Biochemist: A phenylalanine on a helix of the target, an LXG domain-containing protein from Bacillaceae, sits in the middle of the site this nanobody covers.

The target sequence is: MAQRLEQAEQQFLDNYKEFLQTIEEGIGSVAFFYREGFEENGDRLFTQMMEGFDSISTDSMTMLYVFSQKKELDAEMKAFYEKVEEAKRVQELPSIEEKMQRLTSEFMPAFQRWKILVDNVTD

The starting nanobody is: QLQLVESGGGLVQAGGSLRLSCTASGSAYTMGWFRQGPGKEREFVASIFVSSGRTYYVDSVKGRFTISRDNAKNTLYLQMNSLKSEDTAVYYCAAVSASSVDFTAHWGKGTRVTVSS

This is the structural model for those sequences.
Amino acid sequence: MAQRLEQAEQQFLDNYKEFLQTIEEGIGSVAFFYREGFEENGDRLFTQMMEGFDSISTDSMTMLYVFSQKKELDAEMKAFYEKVEEAKRVQELPSIEEKMQRLTSEFMPAFQRWKILVDNVTD
Amino acid sequence: QLQLVESGGGLVQAGGSLRLSCTASGSAYTMGWFRQGPGKEREFVASIFVSSGRTYYVDSVKGRFTISRDNAKNTLYLQMNSLKSEDTAVYYCAAVSASSVDFTAHWGKGTRVTVSS
Repeated sequence: MAQRLEQAEQQFLDNYKEFLQTIEEGIGSVAFFYREGFEENGDRLFTQMMEGFDSISTDSMTMLYVFSQKKELDAEMKAFYEKVEEAKRVQELPSIEEKMQRLTSEFMPAFQRWKILVDNVTD
Repeated sequence: QLQLVESGGGLVQAGGSLRLSCTASGSAYTMGWFRQGPGKEREFVASIFVSSGRTYYVDSVKGRFTISRDNAKNTLYLQMNSLKSEDTAVYYCAAVSASSVDFTAHWGKGTRVTVSS
């Protein structure tokens, strides 16, 4: 069943896409902080970014409607949010090397995949 | 190669103001200011996301410093108000290049700010 988005749902989707753009820029900043030895700044920003996913999803009915219309998109969303939960615990990792690996080998690929899917929701 | 050129440093009395500028030769995801005071390690001051415009500050400068960017001129600014002697440092512009797979850090050569009491 194909459905067109109503105005409120389109506004949520537009806001969500803007949020993902901010996260993409934040990944660059976290990577910079870890590479240059600013571990505490990196941890704070990475955690703050991940907590932003909680804030953007507080209107869960609109989000559910937008992202759960197709079974495949719903599964992809759930897989991505598992990576968000893992990233929230970055300060528990014992080394800056492991934190950088969490960012670049775990979170980034999952985020890039999810962003592509979200960018294509109203095609 | 992304090149960053800072300007605007100088000598100022406590309580005064300065505006620093940093012109970039290419595109970046984020740009920011760092500083290194005498005998201290380099520390983060402020950053701005180029596309979204979101800003971040270290607590010690919140309310006194404002980071901004002129996209047309590819220029980053730091407006520093209510300056204190502990703000004395060499200020460095930094950027993360706008590449989806390359997070190479780029640093300017720095501009000196001295706050006298």

How do they meet?

Structural biologist: Every structure and binding effect here is predicted, and none is measured. Numbering runs sequentially along each chain, without an antibody scheme. That phenylalanine, target Phe32, lies against the nanobody's Phe34, Ala94, Val96, Ala105 and Trp107. Nearby, the CDR2 loop meets target Thr22 and Glu25.

Biochemist: With that nanobody as the baseline, what do Phe49Ile and Tyr56Glu do?

Structural biologist: The mutant scores far below it. In the CDR2 region, Phe49 rests on target Thr22, Glu25 and Gly26, and Tyr56 on target Leu45. With both rings replaced, no reliable binding pose emerges, and neither change can be blamed alone.

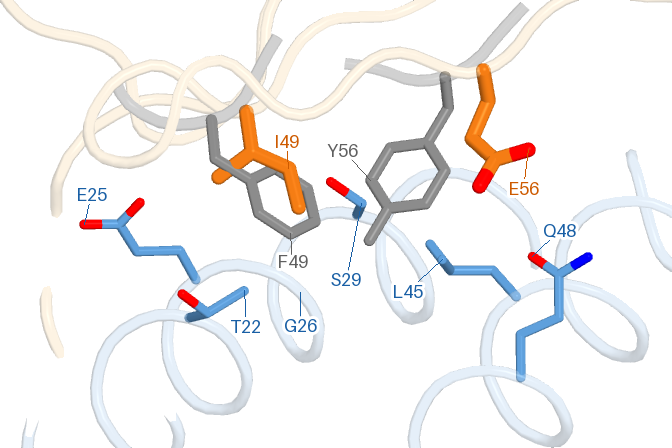
Phe49Ile and Tyr56Glu near target Thr22, Glu25 and Leu45, with old side chains gray, new ones orange and target residues blue. Only one of the repeated predictions is pictured each time, with dashes for its possible hydrogen bonds; a bond that most other predictions lack is treated as absent in the text.

Biochemist: What about Phe49Trp with Val96Thr?

Structural biologist: That ranks lower. Val96, in CDR3, normally touches target Gly28 and Phe32, while the mutant's placement is uncertain. Threonine may bring an unwelcome hydroxyl to that nonpolar patch, or tryptophan may crowd the helix.

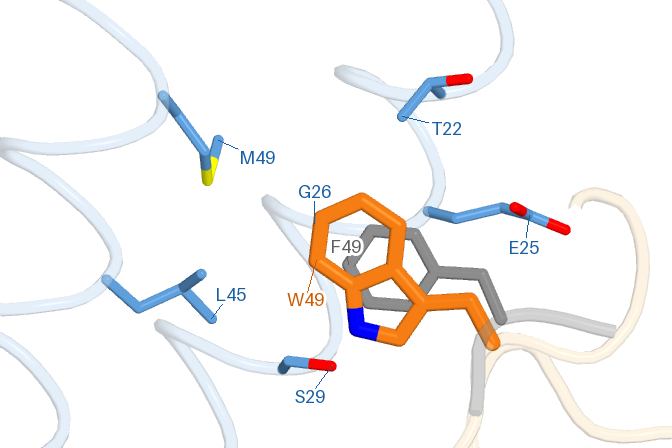
Phe49Trp beside target Thr22, Glu25 and Gly26.

Biochemist: And Ser51His with Ser52Gln?

Structural biologist: The pair is expected to hurt. Both CDR2 serines hydrogen-bond to target Glu25 through their backbones, and Ser52 also uses its hydroxyl. Longer side chains might disturb this arrangement, though the mutant's model is too doubtful to tell.

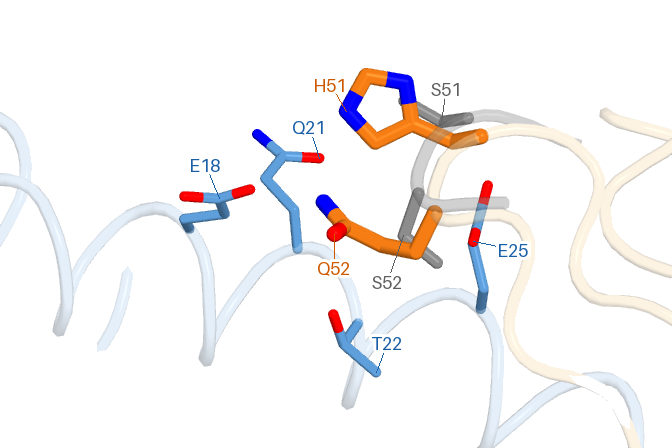
Ser51His and Ser52Gln near target Gln21, Thr22 and Glu25.

Biochemist: How do Arg54His and Tyr56Ser fare?

Structural biologist: They score above the baseline, and both are carried forward. Arg54 leans on target Thr22 and Tyr56 on target Leu45, yet neither replacement keeps a steady contact. Target Arg44 also loses both its salt bridge to nanobody Asp59 and its closeness to nanobody Lys62. Less repulsion from that lysine may contribute, but the contacts don't settle it.

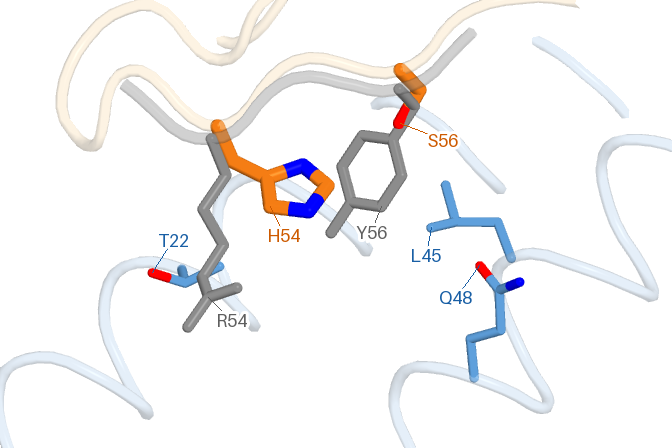
Arg54His and Tyr56Ser with target Thr22, Leu45 and Gln48.

Biochemist: From there, what of Tyr29Lys and Phe49Asn?

Structural biologist: The mutant ranks far lower and has no dependable pose. Tyr29, in CDR1, only grazes target Glu25, whereas Phe49 lies along the helix. A small, polar asparagine may cover that surface poorly, though the lysine could matter too.

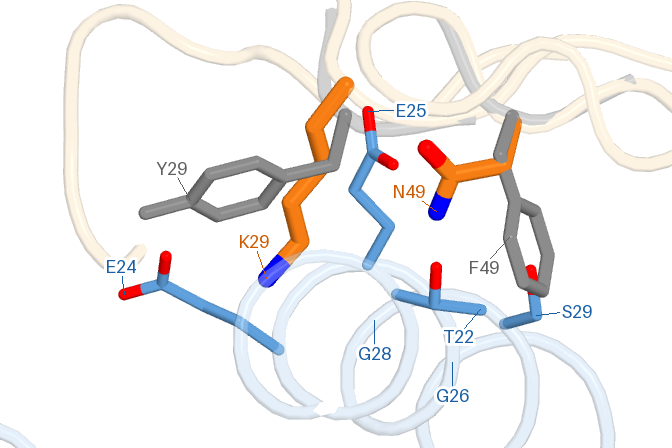
Tyr29Lys and Phe49Asn, laid onto the earlier design's pose, near target Thr22, Glu24 and Glu25.

Biochemist: Suppose Phe49Asn comes with Phe103Met instead?

Structural biologist: That also scores far below the baseline. Phe103, in CDR3, nestles among target Ile27, Gly28, Ala31 and Met108, with a backbone hydrogen bond to target Arg35. Glycine and alanine leave room for a flat ring, which flexible methionine may replace badly. The mutant can't be placed reliably, however, and Asn49 remains a suspect.

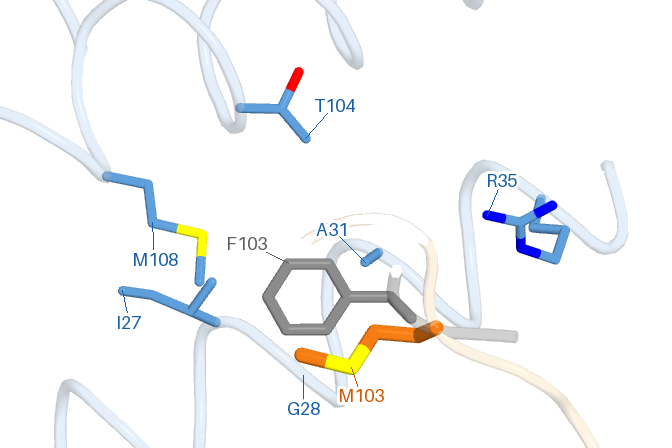
Phe103Met among target Ile27, Gly28, Ala31 and Met108.

Biochemist: What about Phe49Leu and Asp102Glu?

Structural biologist: They are expected to hurt badly, and the pose becomes uncertain. Asp102 merely brushes target Arg35, and glutamate keeps its charge, so I suspect leucine fits the helix less well than Phe49 does here. The pair doesn't isolate that.

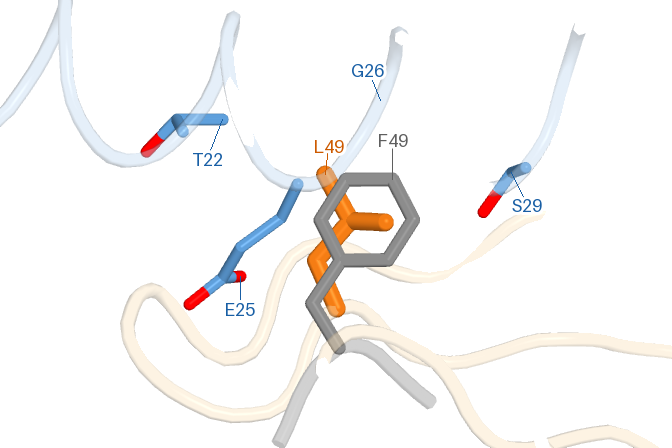
Phe49Leu beside target Thr22, Glu25 and Gly26.

Biochemist: And Ser56Tyr with Thr104Pro?

Structural biologist: The mutant ranks about level, so the baseline stays. Tyrosine regains its contact with target Leu45, while proline in CDR3, like threonine, hardly reaches target Arg35. Restoring a contact need not improve a design.

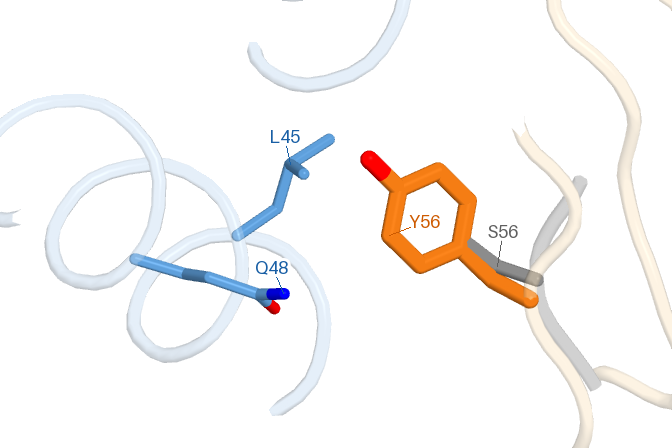
Ser56Tyr near target Leu45 and Gln48.

Biochemist: What happens with Met31Ile and His54Arg?

Structural biologist: This mutant ranks higher and becomes the baseline. Met31, in CDR1, has no steady partner, but isoleucine settles against target Ser29, Phe32 and Phe33. Its compact, branched side chain plausibly suits that aromatic patch. The restored Arg54 hydrogen-bonds to target Gln48, which histidine does not, so either change may contribute.

Other nanobody residues adjust: Phe44 reaches target Asn41, Phe49 reaches target Leu45, and Ser51 bonds to target Thr22. Thr30 and Ser52 give up their hydrogen bonds to the target.

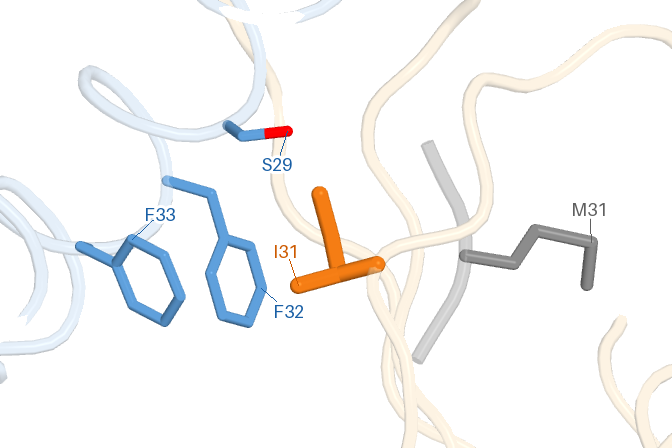
Met31Ile with target Ser29, Phe32 and Phe33.

Biochemist: How about Arg54Ser and Phe103Tyr?

Structural biologist: They score about the same and aren't kept. Serine drops the bond to target Gln48, suggesting that it is dispensable. Tyrosine keeps the contacts of Phe103 except target Thr104, so that hollow seems to accept either ring.

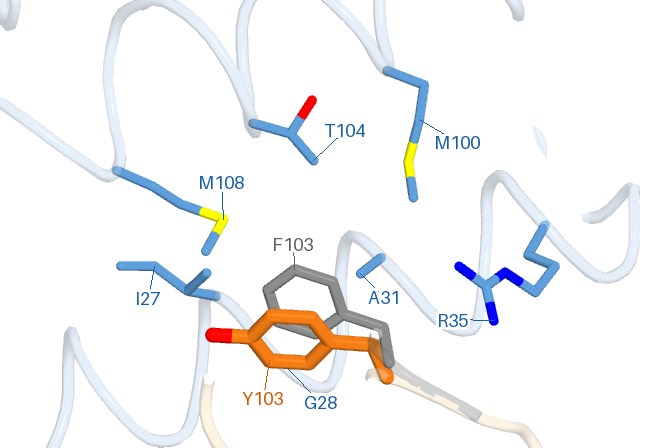
Phe103Tyr among target Ile27, Ala31, Thr104 and Met108.

Biochemist: And Tyr29Gly with Ile31Met?

Structural biologist: That ranks far lower, with no trustworthy pose. In this baseline Tyr29 rests on target Glu25, and Ile31 on the aromatic patch. Methionine may forfeit that packing, and glycine may loosen CDR1.

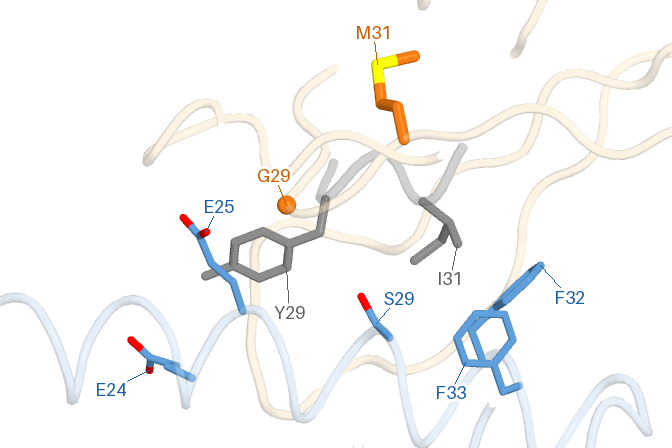
Tyr29Gly and Ile31Met near target Glu25, Phe32 and Phe33.

Biochemist: What do Phe49Arg and Ser51His do?

Structural biologist: They are expected to make little difference, and the baseline stands. Arg49 keeps the contact with target Leu45, forms a salt bridge with target Glu25 and bonds to the backbone of target Thr22. His51 loses serine's side-chain hydrogen bonds but keeps the backbone bond to Glu25 and lies against it, as does nanobody Val50. Nanobody Asp102 loses a backbone bond to target Arg35. Gains and losses may cancel.

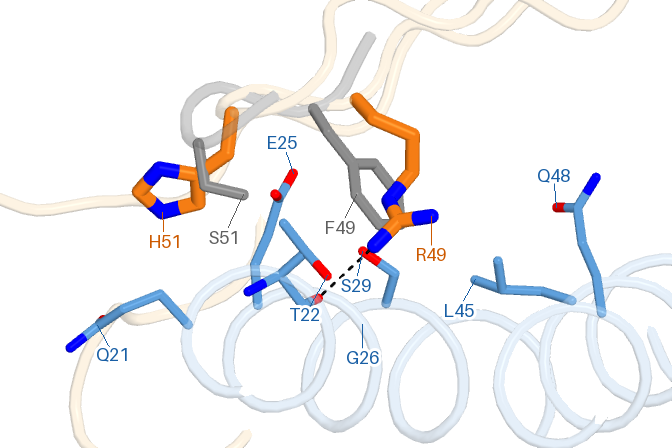
Phe49Arg and Ser51His with target Thr22, Glu25 and Leu45.

Biochemist: What about Thr30Arg and Arg54Tyr?

Structural biologist: The mutant roughly ties with the baseline and is set aside. Arg30, like threonine, only skims target Glu25, so the opposite charges make no salt bridge. Tyr54 takes over the hydrogen bond to target Gln48.

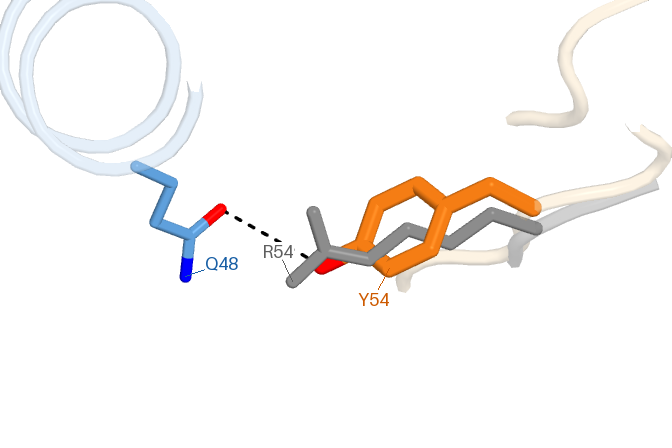
Arg54Tyr beside target Gln48.

Biochemist: And Ile31Met with Ala105Glu?

Structural biologist: It scores far below the baseline, and its placement is unresolved. Ala105, in CDR3, touches target Phe32 and Glu36, so glutamate there could meet a like charge. Losing Ile31 from the aromatic patch may also be costly.

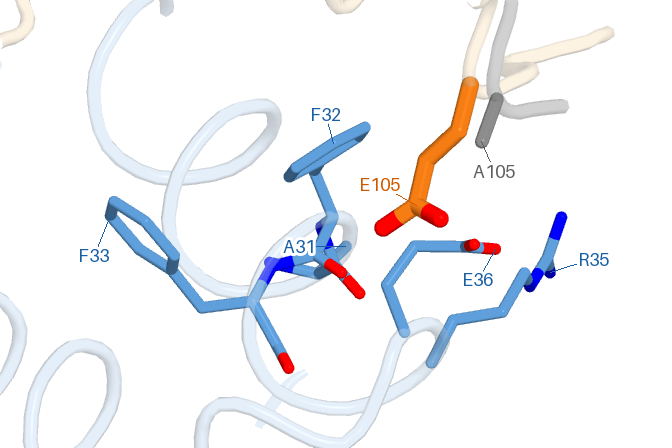
Ala105Glu, laid onto the earlier design's pose, near target Phe32, Arg35 and Glu36.

Biochemist: How do Tyr29Val and Ile48Phe compare?

Structural biologist: Together they are expected to hurt a great deal. Valine removes the ring resting on target Glu25, a residue Ile48 scarcely reaches. Phenylalanine might distort the base of CDR2, but without a credible pose the contacts can't explain it.

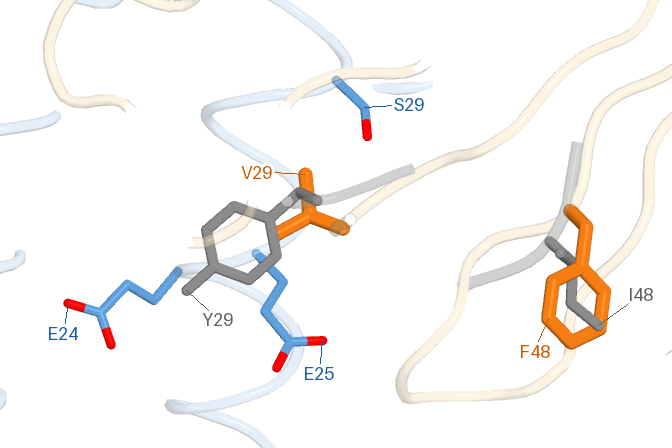
Tyr29Val and Ile48Phe near target Glu24, Glu25 and Ser29.

Biochemist: What of Tyr29Asn and Ala105Arg?

Structural biologist: The mutant ranks lower. Asn29 loses tyrosine's contact with target Glu25. Arg105 still touches target Phe32 and gains a salt bridge to target Glu36, but it also comes close to the target's positive Arg35. With opposite charges side by side on the target, either charge at 105 may meet repulsion.

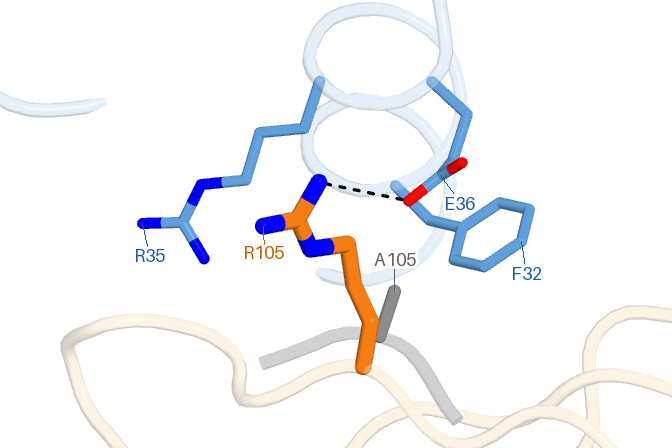
Ala105Arg with target Phe32, Arg35 and Glu36.

Biochemist: And Tyr29Ser with Phe49Ile?

Structural biologist: That scores above the baseline and replaces it. The nanobody's new Ser29 only grazes target Glu25. Ile49 keeps target Glu25 and Leu45 but lets go of target Thr22 and Gly26, and nanobody Asp102 loses its backbone bond to target Arg35. These losses don't explain the improvement. Phe49Ile ranks far lower alongside Tyr56Glu in the starting nanobody, so its effect probably depends on the surrounding residues, or else its partner change dominates.

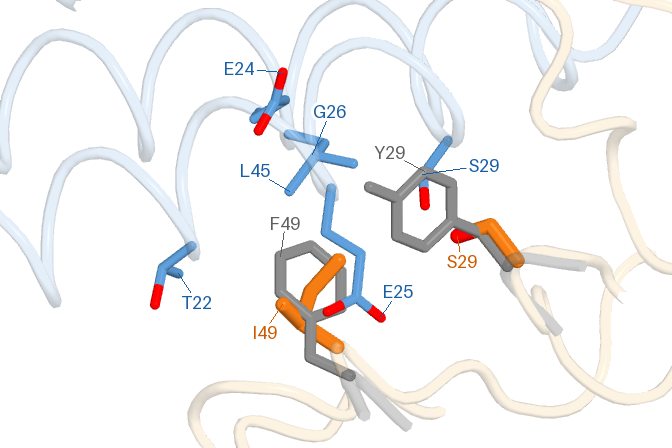
Tyr29Ser and Phe49Ile near target Thr22, Glu25 and Leu45.

Biochemist: What do Ser47Ile and Ser52Leu do?

Structural biologist: They rank far lower. Ile47, just before CDR2, presses on target Phe33, which serine hardly touches, and Leu52 keeps serine's contact with target Thr22. Nanobody Arg69 gains a salt bridge to target Glu25, but nanobody Ile31 loses target Ser29 and Phe33. The added bulk may shift the nanobody off that patch.

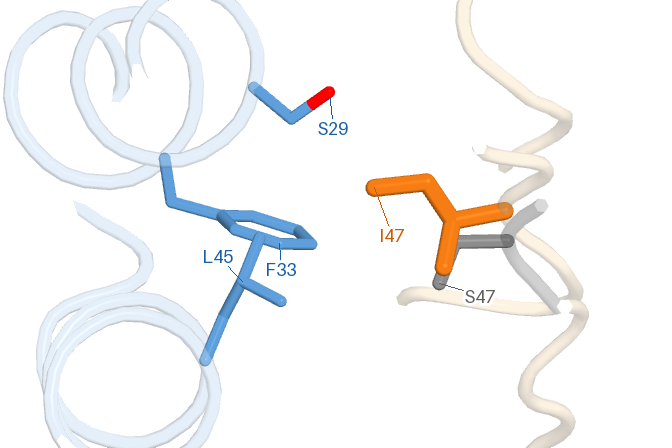
Ser47Ile beside target Ser29, Phe33 and Leu45.

Biochemist: Which design is best overall?

Structural biologist: The one carrying Tyr29Ser, Met31Ile, Phe49Ile and Tyr56Ser, with position 54 back to arginine. It ranks far higher than the start, and its interface is predicted with confidence.

Its sequence is: QLQLVESGGGLVQAGGSLRLSCTASGSASTIGWFRQGPGKEREFVASIIVSSGRTSYVDSVKGRFTISRDNAKNTLYLQMNSLKSEDTAVYYCAAVSASSVDFTAHWGKGTRVTVSS

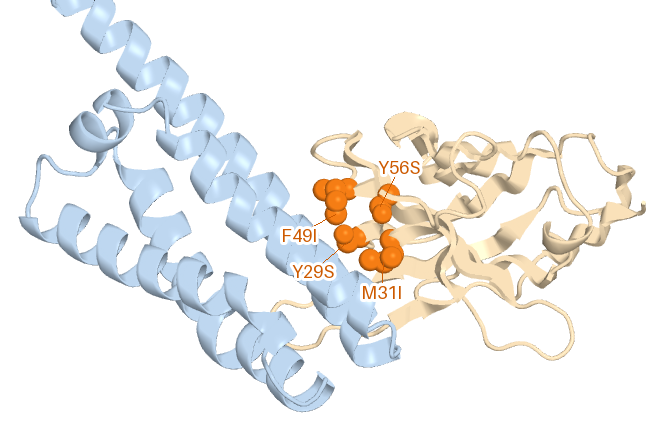
The whole final complex, with the target pale blue, the nanobody pale orange and side chains that differ from the start as orange spheres.

Biochemist: So what does this target want from a binder?

Structural biologist: The predictions favor a nonpolar cover over target Phe32, Phe33 and Phe38. The nanobody supplies it with rings at 34, 44 and 107, compact side chains at 94, 96 and 105, and isoleucine at 31. They also favor an aromatic ring at 103, against target Gly28, Ala31 and Met108, and small residues at 51 and 52, with Ser51 hydrogen-bonding to target Thr22 and Glu25.

Position 49 works in the models with phenylalanine, isoleucine or arginine, depending on its company, while 54 and 56 seem to need no direct contact. The predictions argue against charge at 105, a return to methionine at 31 and extra bulk at 47, 48 or 52, though each warning rests on paired changes.